Engineer: The target is a VOC family protein from Actinomycetota, possibly a single domain. Its site spans strands and adjoining loops.

Target sequence: MPEQPATISYIELPATELKDTKSFYTAVFGWSWVDYGPNYAAFAGAGIDGGFNTEATPATPHESGAESSNGPFVLFAANDLGAMERKIRDAGGEIVSGPYAYPGGNRFHFRDPSGNILGVYKSG

Starting minibinder, 72 residues: NYNFEEAKNPEELRKAVREVARKLPPAASGGLLANYQRFVKEGKSTKEIAAEMQKLLEKFIKADPSLLEMLQ

Predicted starting complex, target first:
Amino acid sequence: MPEQPATISYIELPATELKDTKSFYTAVFGWSWVDYGPNYAAFAGAGIDGGFNTEATPATPHESGAESSNGPFVLFAANDLGAMERKIRDAGGEIVSGPYAYPGGNRFHFRDPSGNILGVYKSG
Amino acid sequence: NYNFEEAKNPEELRKAVREVARKLPPAASGGLLANYQRFVKEGKSTKEIAAEMQKLLEKFIKADPSLLEMLQ
Repeated sequence: MPEQPATISYIELPATELKDTKSFYTAVFGWSWVDYGPNYAAFAGAGIDGGFNTEATPATPHESGAESSNGPFVLFAANDLGAMERKIRDAGGEIVSGPYAYPGGNRFHFRDPSGNILGVYKSG
Repeated sequence: NYNFEEAKNPEELRKAVREVARKLPPAASGGLLANYQRFVKEGKSTKEIAAEMQKLLEKFIKADPSLLEMLQ
């Protein structure tokens, strides 16, 4: 049989501090966690496996004023963008762009506690 | 089990940590390397880092015994 194409199976993100990161993503997205020592936490419930690494550097510096990620851009699908905006703000995140329309739907960008910029979109 | 405390110098320890990390799944591998990097930044001696890394690996294996099979 021909070998299957390689697929994305794991995403690692930088964190400045694990406690705040875990609190934010639990509150906003309901993720669960497995700690691998004090400097790495793996998450579940995101649809793809991943982890946060305190020794990695955010691609977009917190104070840069950027509205988009300088590195890979992670987007979450949601049914209610307004509800997601409120959850993110209530958890201490920052809305840095949008919501705005694009050919595939509507989306906004947010900054997490470590300065990572990610997005939330709704199709349609 | 790998024994990090057999490393005689920083380069041997770095190589041993990297060799173990290559055999582990992404989460455990990431955890091992992140903690190693932090201990080096904190200025711990090679002996101190080896001991901390050994304890860390043993905790990973206790929580998930399948990791031991991957190190065989």

Analyst: The binder meets the site mainly through helix 2, with help from helix 3. Every structure and outcome here is a computed prediction, with no laboratory measurement behind it. Each candidate is compared with the parent, the best design so far.

Engineer: In helix 2, A27 touches target Y10 and Y36, A34 touches target N39 and Y40, and Q37 touches target E55. What does A27→L + A34→V + Q37→E do?

Analyst: It ranks far lower, with no reliable binding arrangement. Crowding or repulsion from target E55 could be responsible, but the mutations are not separated.

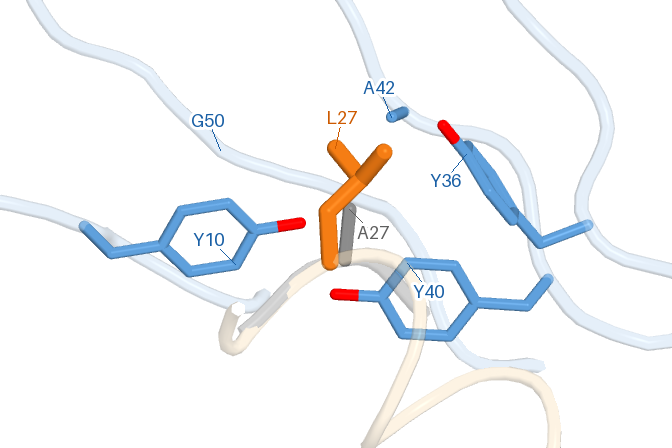
A27→L near target Y10, Y36 and Y40, with the old side chain gray, the new one orange and target residues blue. The close-ups each come from a single predicted structure, whose polar contacts are dashed; the text counts only contacts that most of the models share.

Engineer: A28, also in helix 2, rests against target Y36. What about A28→F?

Analyst: Predicted binding is weaker. Phenylalanine touches the same tyrosine, so the contacts do not explain the loss.

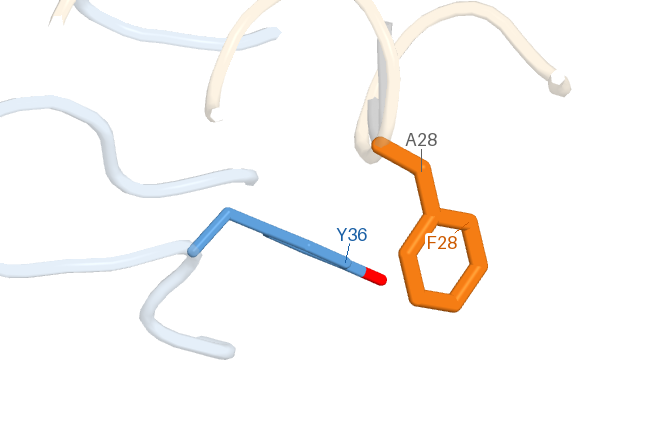
A28→F beside target Y36.

Engineer: Next is A27→V + G30→Y + N35→Y, all in helix 2. A27 meets its two tyrosines, and G30 grazes target E12 and Y40. N35 hydrogen-bonds to the target backbone at Y36 and N39.

Analyst: That is a large predicted loss, and the binder cannot be placed confidently. Bulky rings may hold the helix away, and tyrosine cannot reproduce asparagine's bonding geometry.

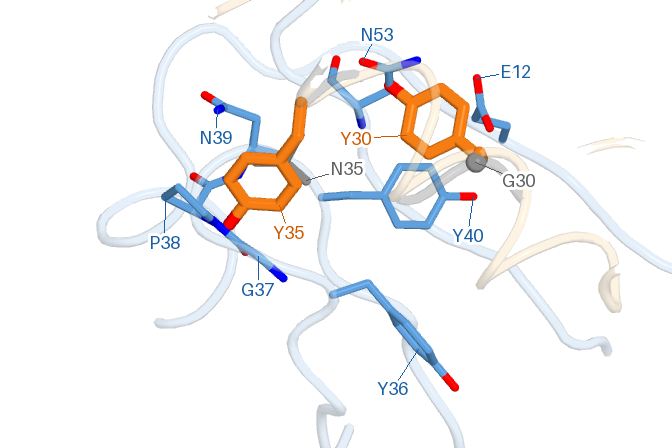
N35→Y and G30→Y laid onto the parent's pose, near target E12, Y36, N39 and Y40.

Engineer: And P26→F + R38→M, on the same helix? P26 touches target Y10, while R38 touches target N39 and forms a salt bridge with target E55.

Analyst: It ranks lower. Both positions keep their neighbours and binder K41 settles against target E55, but position 38 loses its salt bridge and binder A27 leaves target Y10. Either mutation could be responsible.

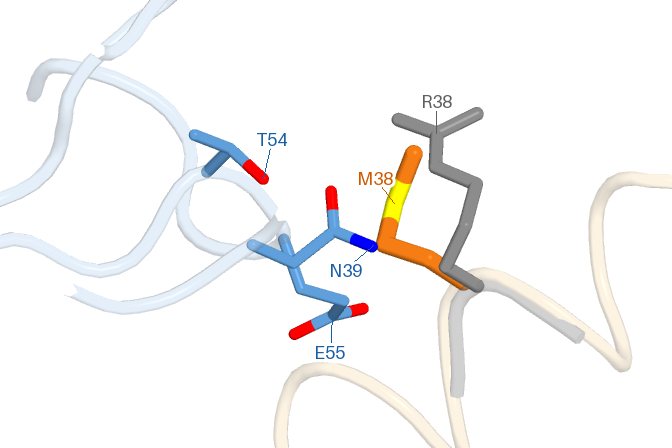
R38→M near target N39 and E55.

Engineer: How does A34→Y + Q37→K + F60→L fare? A34 lies against target N39 and Y40, Q37 against target E55, and F60, in helix 3, against target Y36.

Analyst: Predicted binding is much weaker, and no dependable pose emerges. Crowding at position 34 or losing the ring at 60 may contribute.

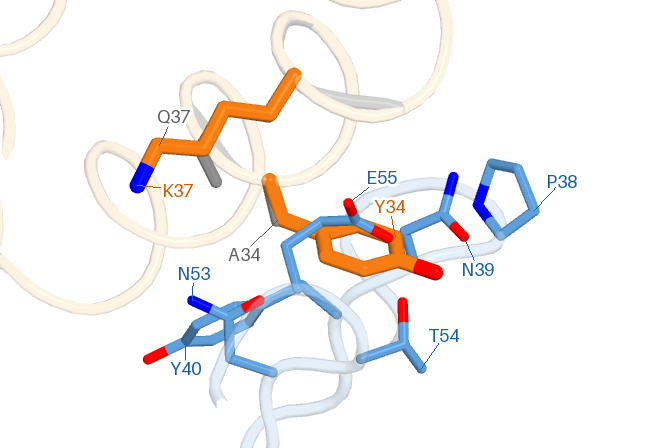
A34→Y and Q37→K laid onto the parent's pose, near target N39, Y40 and E55.

Engineer: Consider A27→I + G31→A. A27 contacts target Y10 and Y36, and G31, one turn along, brushes target Y36 and Y40.

Analyst: This candidate ranks far lower, and its placement is uncertain. Branched isoleucine may not fit, though the pair leaves the cause open.

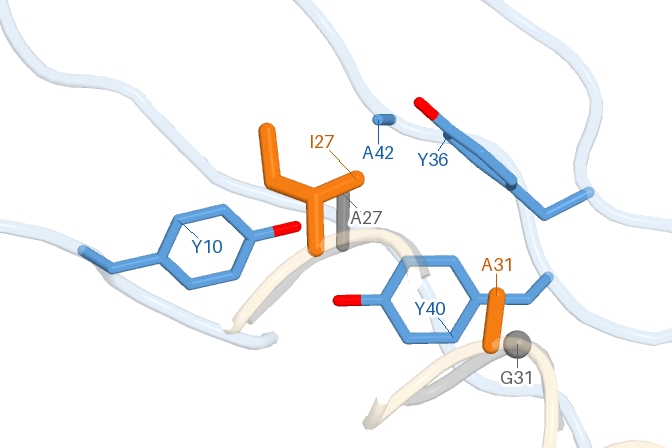
A27→I and G31→A near target Y10, Y36 and Y40.

Engineer: What about A34→G alone, removing the methyl that touches target N39 and Y40?

Analyst: The predicted loss is large, with no trustworthy pose. Glycine offers less packing surface and tends to loosen helices, and either effect could matter.

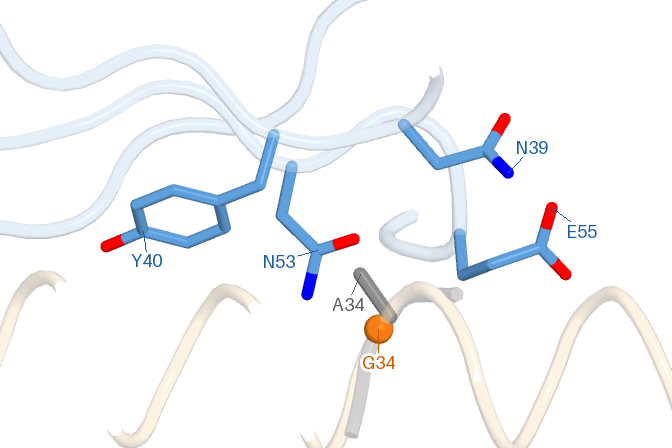
A34→G near target N39 and Y40.

Engineer: L56, in helix 3, just reaches target G37. What follows from L56→I?

Analyst: It ranks lower. Isoleucine has no consistent target contact, and its branching near the backbone may suit the helix less well.

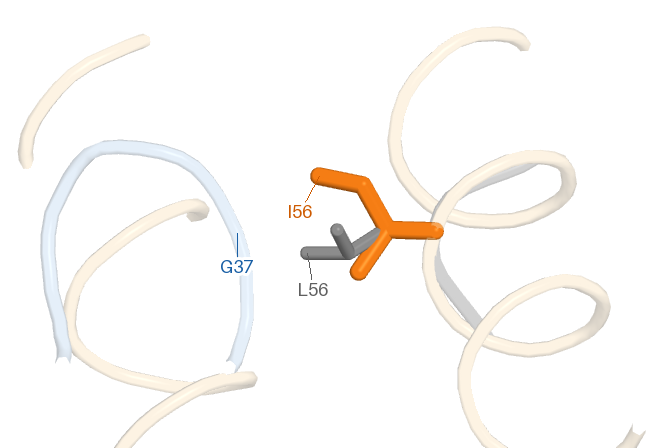
L56→I near target G37.

Engineer: And F60→H, changing the ring that lies against target Y36?

Analyst: Predicted binding is far weaker. The contact survives, which suggests that a smaller, more polar ring is a poorer partner for this tyrosine.

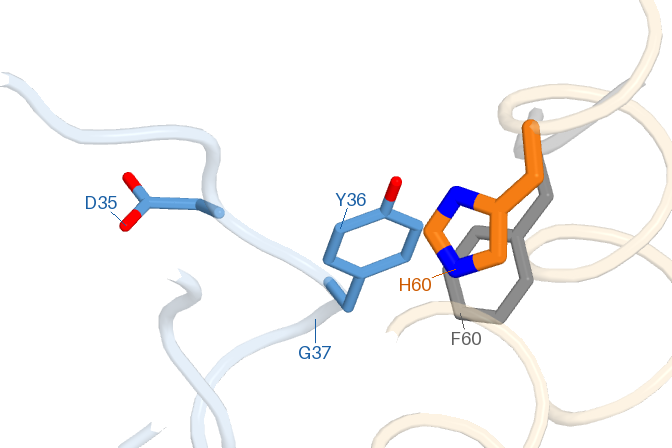
F60→H near target D35, Y36 and G37.

Engineer: What does A27→L do alone, where alanine meets target Y10 and Y36?

Analyst: It brings a large predicted loss and no reliable docking. Leucine alone is enough to do this, suggesting a tight space, consistent with the candidates carrying valine or isoleucine there.

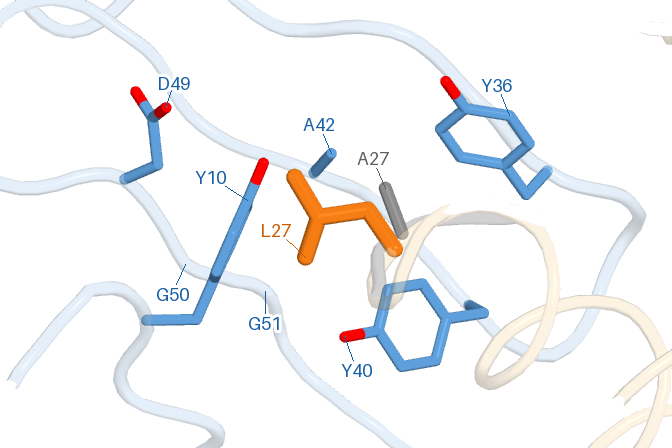
A27→L near target Y10, Y36, Y40 and A42.

Engineer: Take A28→P + F60→W + A63→R. A28 and F60 both touch target Y36, while A63, in helix 3, has no regular target partner.

Analyst: This ranks higher and becomes the parent. P28 and W60 stay against target Y36, and R63 hydrogen-bonds to the backbone of target D35, although binder N35 loses its packing against target N39. The new bond, the broader ring or proline's rigidity early in the helix could each help.

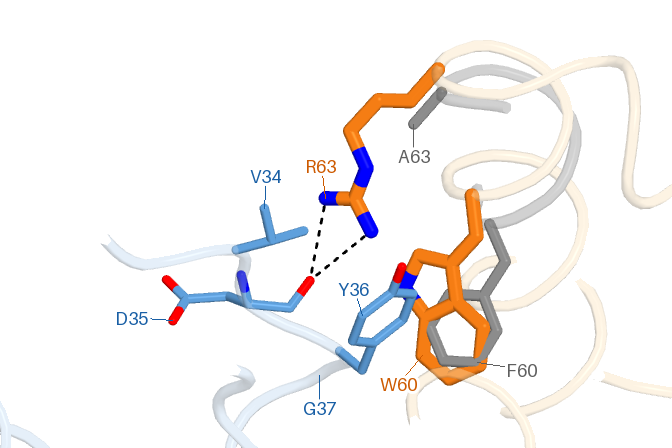
F60→W and A63→R near target V34, D35 and Y36.

Engineer: What about N3→D + G30→N? N3 sits in a loop without lasting target contact, and G30 only skims target E12 and Y40.

Analyst: It is a predicted gain, and both mutations carry forward. N30 hydrogen-bonds to both target residues and rests against the tyrosine. D3 remains unengaged, so N30 is the likelier cause, though it is not isolated.

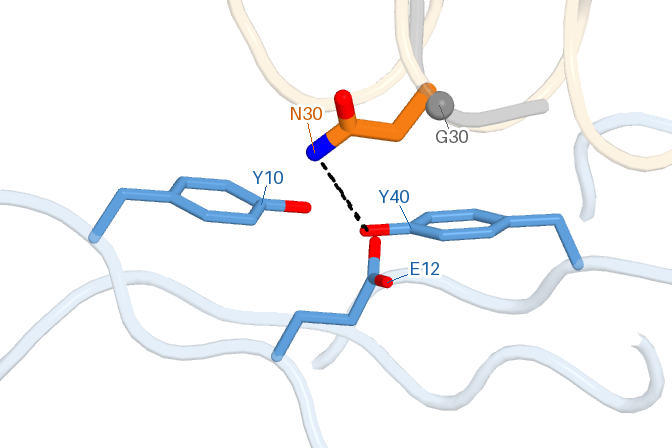
G30→N near target Y10, E12 and Y40.

Engineer: How does A34→K compare, replacing the alanine beside target N39 and Y40?

Analyst: It ranks far lower. Lysine keeps target Y40 but trades target N39 for N53. Since glycine also loses, this spot seems to favor a small side chain over a long one or none.

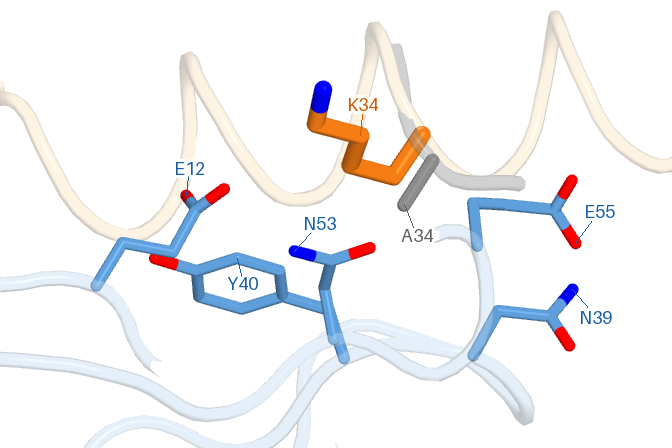
A34→K near target N39, Y40 and N53.

Engineer: R63 bonds to the backbone of target D35. What happens with R63→K?

Analyst: Predicted binding weakens. Lysine makes no persistent target contact, so arginine's reach and hydrogen-bonding group probably matter beyond its charge.

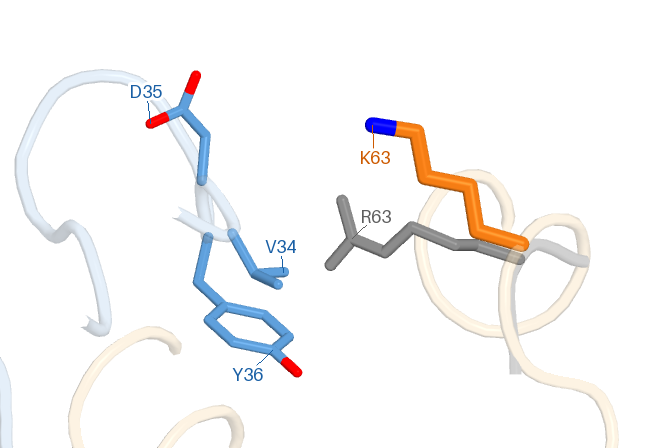
R63→K near target V34, D35 and Y36.

Engineer: And N35→F + K41→R? N35 bonds to the target backbone at Y36 and N39, while K41, in helix 2, forms a salt bridge with target E55.

Analyst: The pair gives a predicted loss. R41 keeps the bridge, but F35 exchanges the hydrogen bonds for contact with target P38. Binder A34 also shifts from target N39 and Y40 to E55, hinting that asparagine helps position the helix.

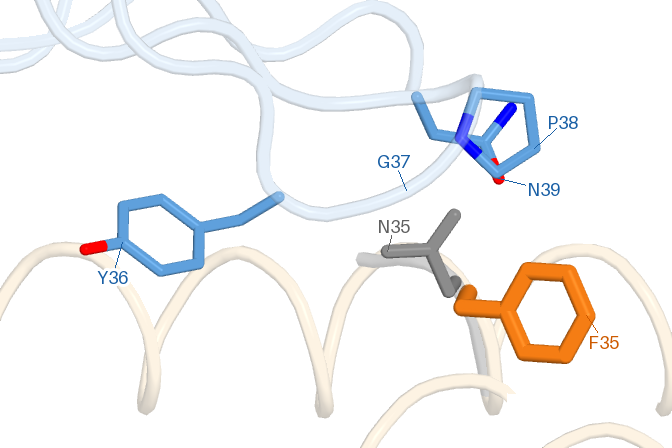
N35→F near target Y36, G37, P38 and N39.

Engineer: Next comes N30→D + A34→E + L56→N. N30 bonds to target E12 and Y40, A34 touches target N39 and Y40, and L56 now rests on target G37.

Analyst: Predicted binding is much weaker, without a credible pose. The new acids may repel target E12 and E55, and position 56 loses a hydrophobic side chain, but their shares are unknown.

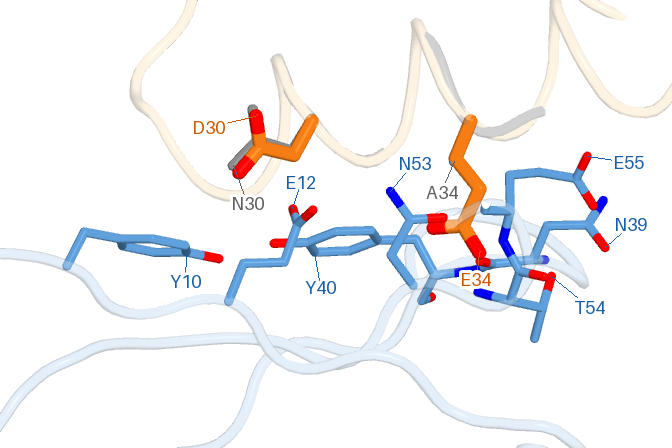
A34→E and N30→D laid onto the parent's pose, near target E12, Y40 and E55.

Engineer: What about R38→S? The arginine touches target N39 and makes a salt bridge with target E55.

Analyst: It ranks higher and becomes the parent. Serine hydrogen-bonds to target N39 and still touches target E55, against which binder K41 now packs. Binder N35 gives up a bond to target N39 but keeps its backbone bonds. A short polar residue may fit this loop better, offering a bond that methionine could not.

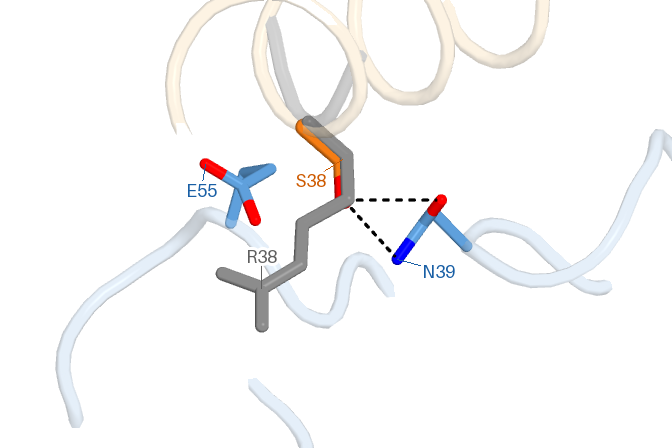
R38→S near target N39 and E55.

Engineer: How does G31→A + Q37→K do? G31 lightly contacts target Y36 and Y40, and Q37 now hydrogen-bonds to target E55.

Analyst: It ranks about level, so the parent stays. A31 nestles against both tyrosines, but binder A34 loses target N39 and Y40, and K37 touches target E55 without the hydrogen bond. These changes may cancel out.

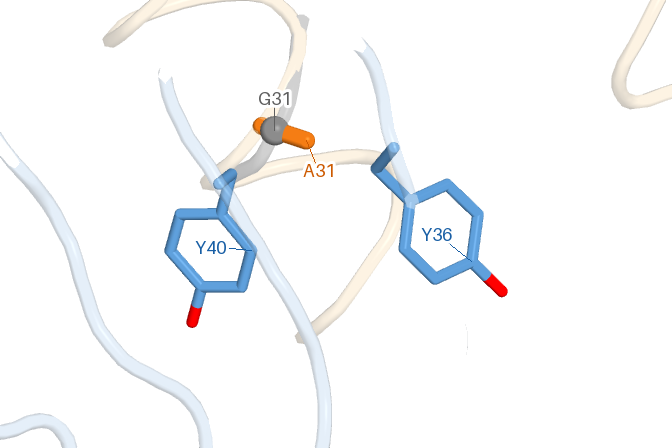
G31→A beside target Y36 and Y40.

Engineer: And N9→T + G31→A + E42→Q? G31 brushes those same tyrosines, while loop residue N9 and helix 2 residue E42 have no stable target contacts.

Analyst: Predicted binding is essentially unchanged, and the parent is kept. T9 and Q42 find no partners. A31 again meets the tyrosines as binder A34 loses its contacts, and binder K41 loses packing against target E55. The added methyl seems merely to redistribute contact.

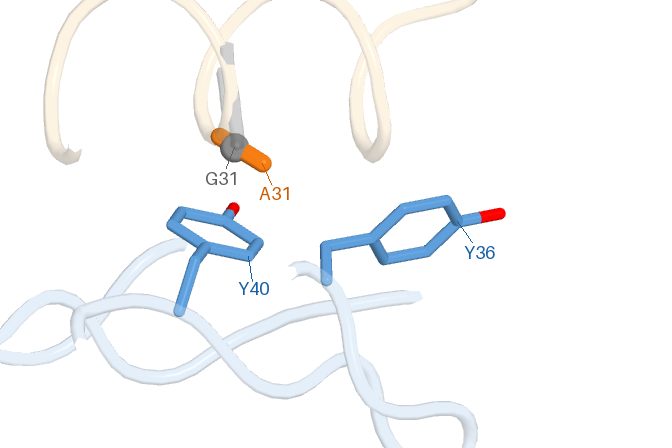
G31→A next to target Y36 and Y40.

Engineer: Which design is best overall?

Analyst: The one carrying N3→D + A28→P + G30→N + R38→S + F60→W + A63→R. It ranks far higher than the start, with a confidently predicted interface.

Final sequence: NYDFEEAKNPEELRKAVREVARKLPPAPSNGLLANYQSFVKEGKSTKEIAAEMQKLLEKWIKRDPSLLEMLQ

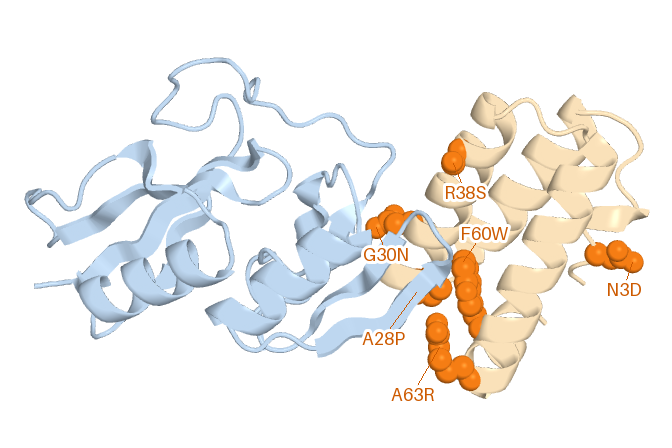
The final complex, with the target pale blue, the binder pale orange and side chains that differ from the start as orange spheres.

Engineer: What does this target want from a binder?

Analyst: The predictions favor a close-fitting helix 2, with alanine at 27 against target Y10 and Y36, and at 34 against target N39 and Y40. Prolines at 26 and 28 touch target Y10 and Y36 respectively, and position 31 appears to accept glycine or alanine.

They also favor short polar side chains for hydrogen bonding: N30 to target Y40, N35 to the target backbone, and S38 to target N39. Binder Q37 and K41 engage target E55. On helix 3, the preferred set is leucine at 56 against target G37 and P38, a large aromatic at 60 against target Y36, and arginine at 63 reaching the backbone of target D35.

Single mutations argue against leucine at 27, phenylalanine at 28, glycine or lysine at 34, isoleucine at 56, histidine at 60 and lysine at 63. Less certainly, because the evidence comes from combinations, the predictions disfavor aromatics at 35 and acids facing target E12 or E55.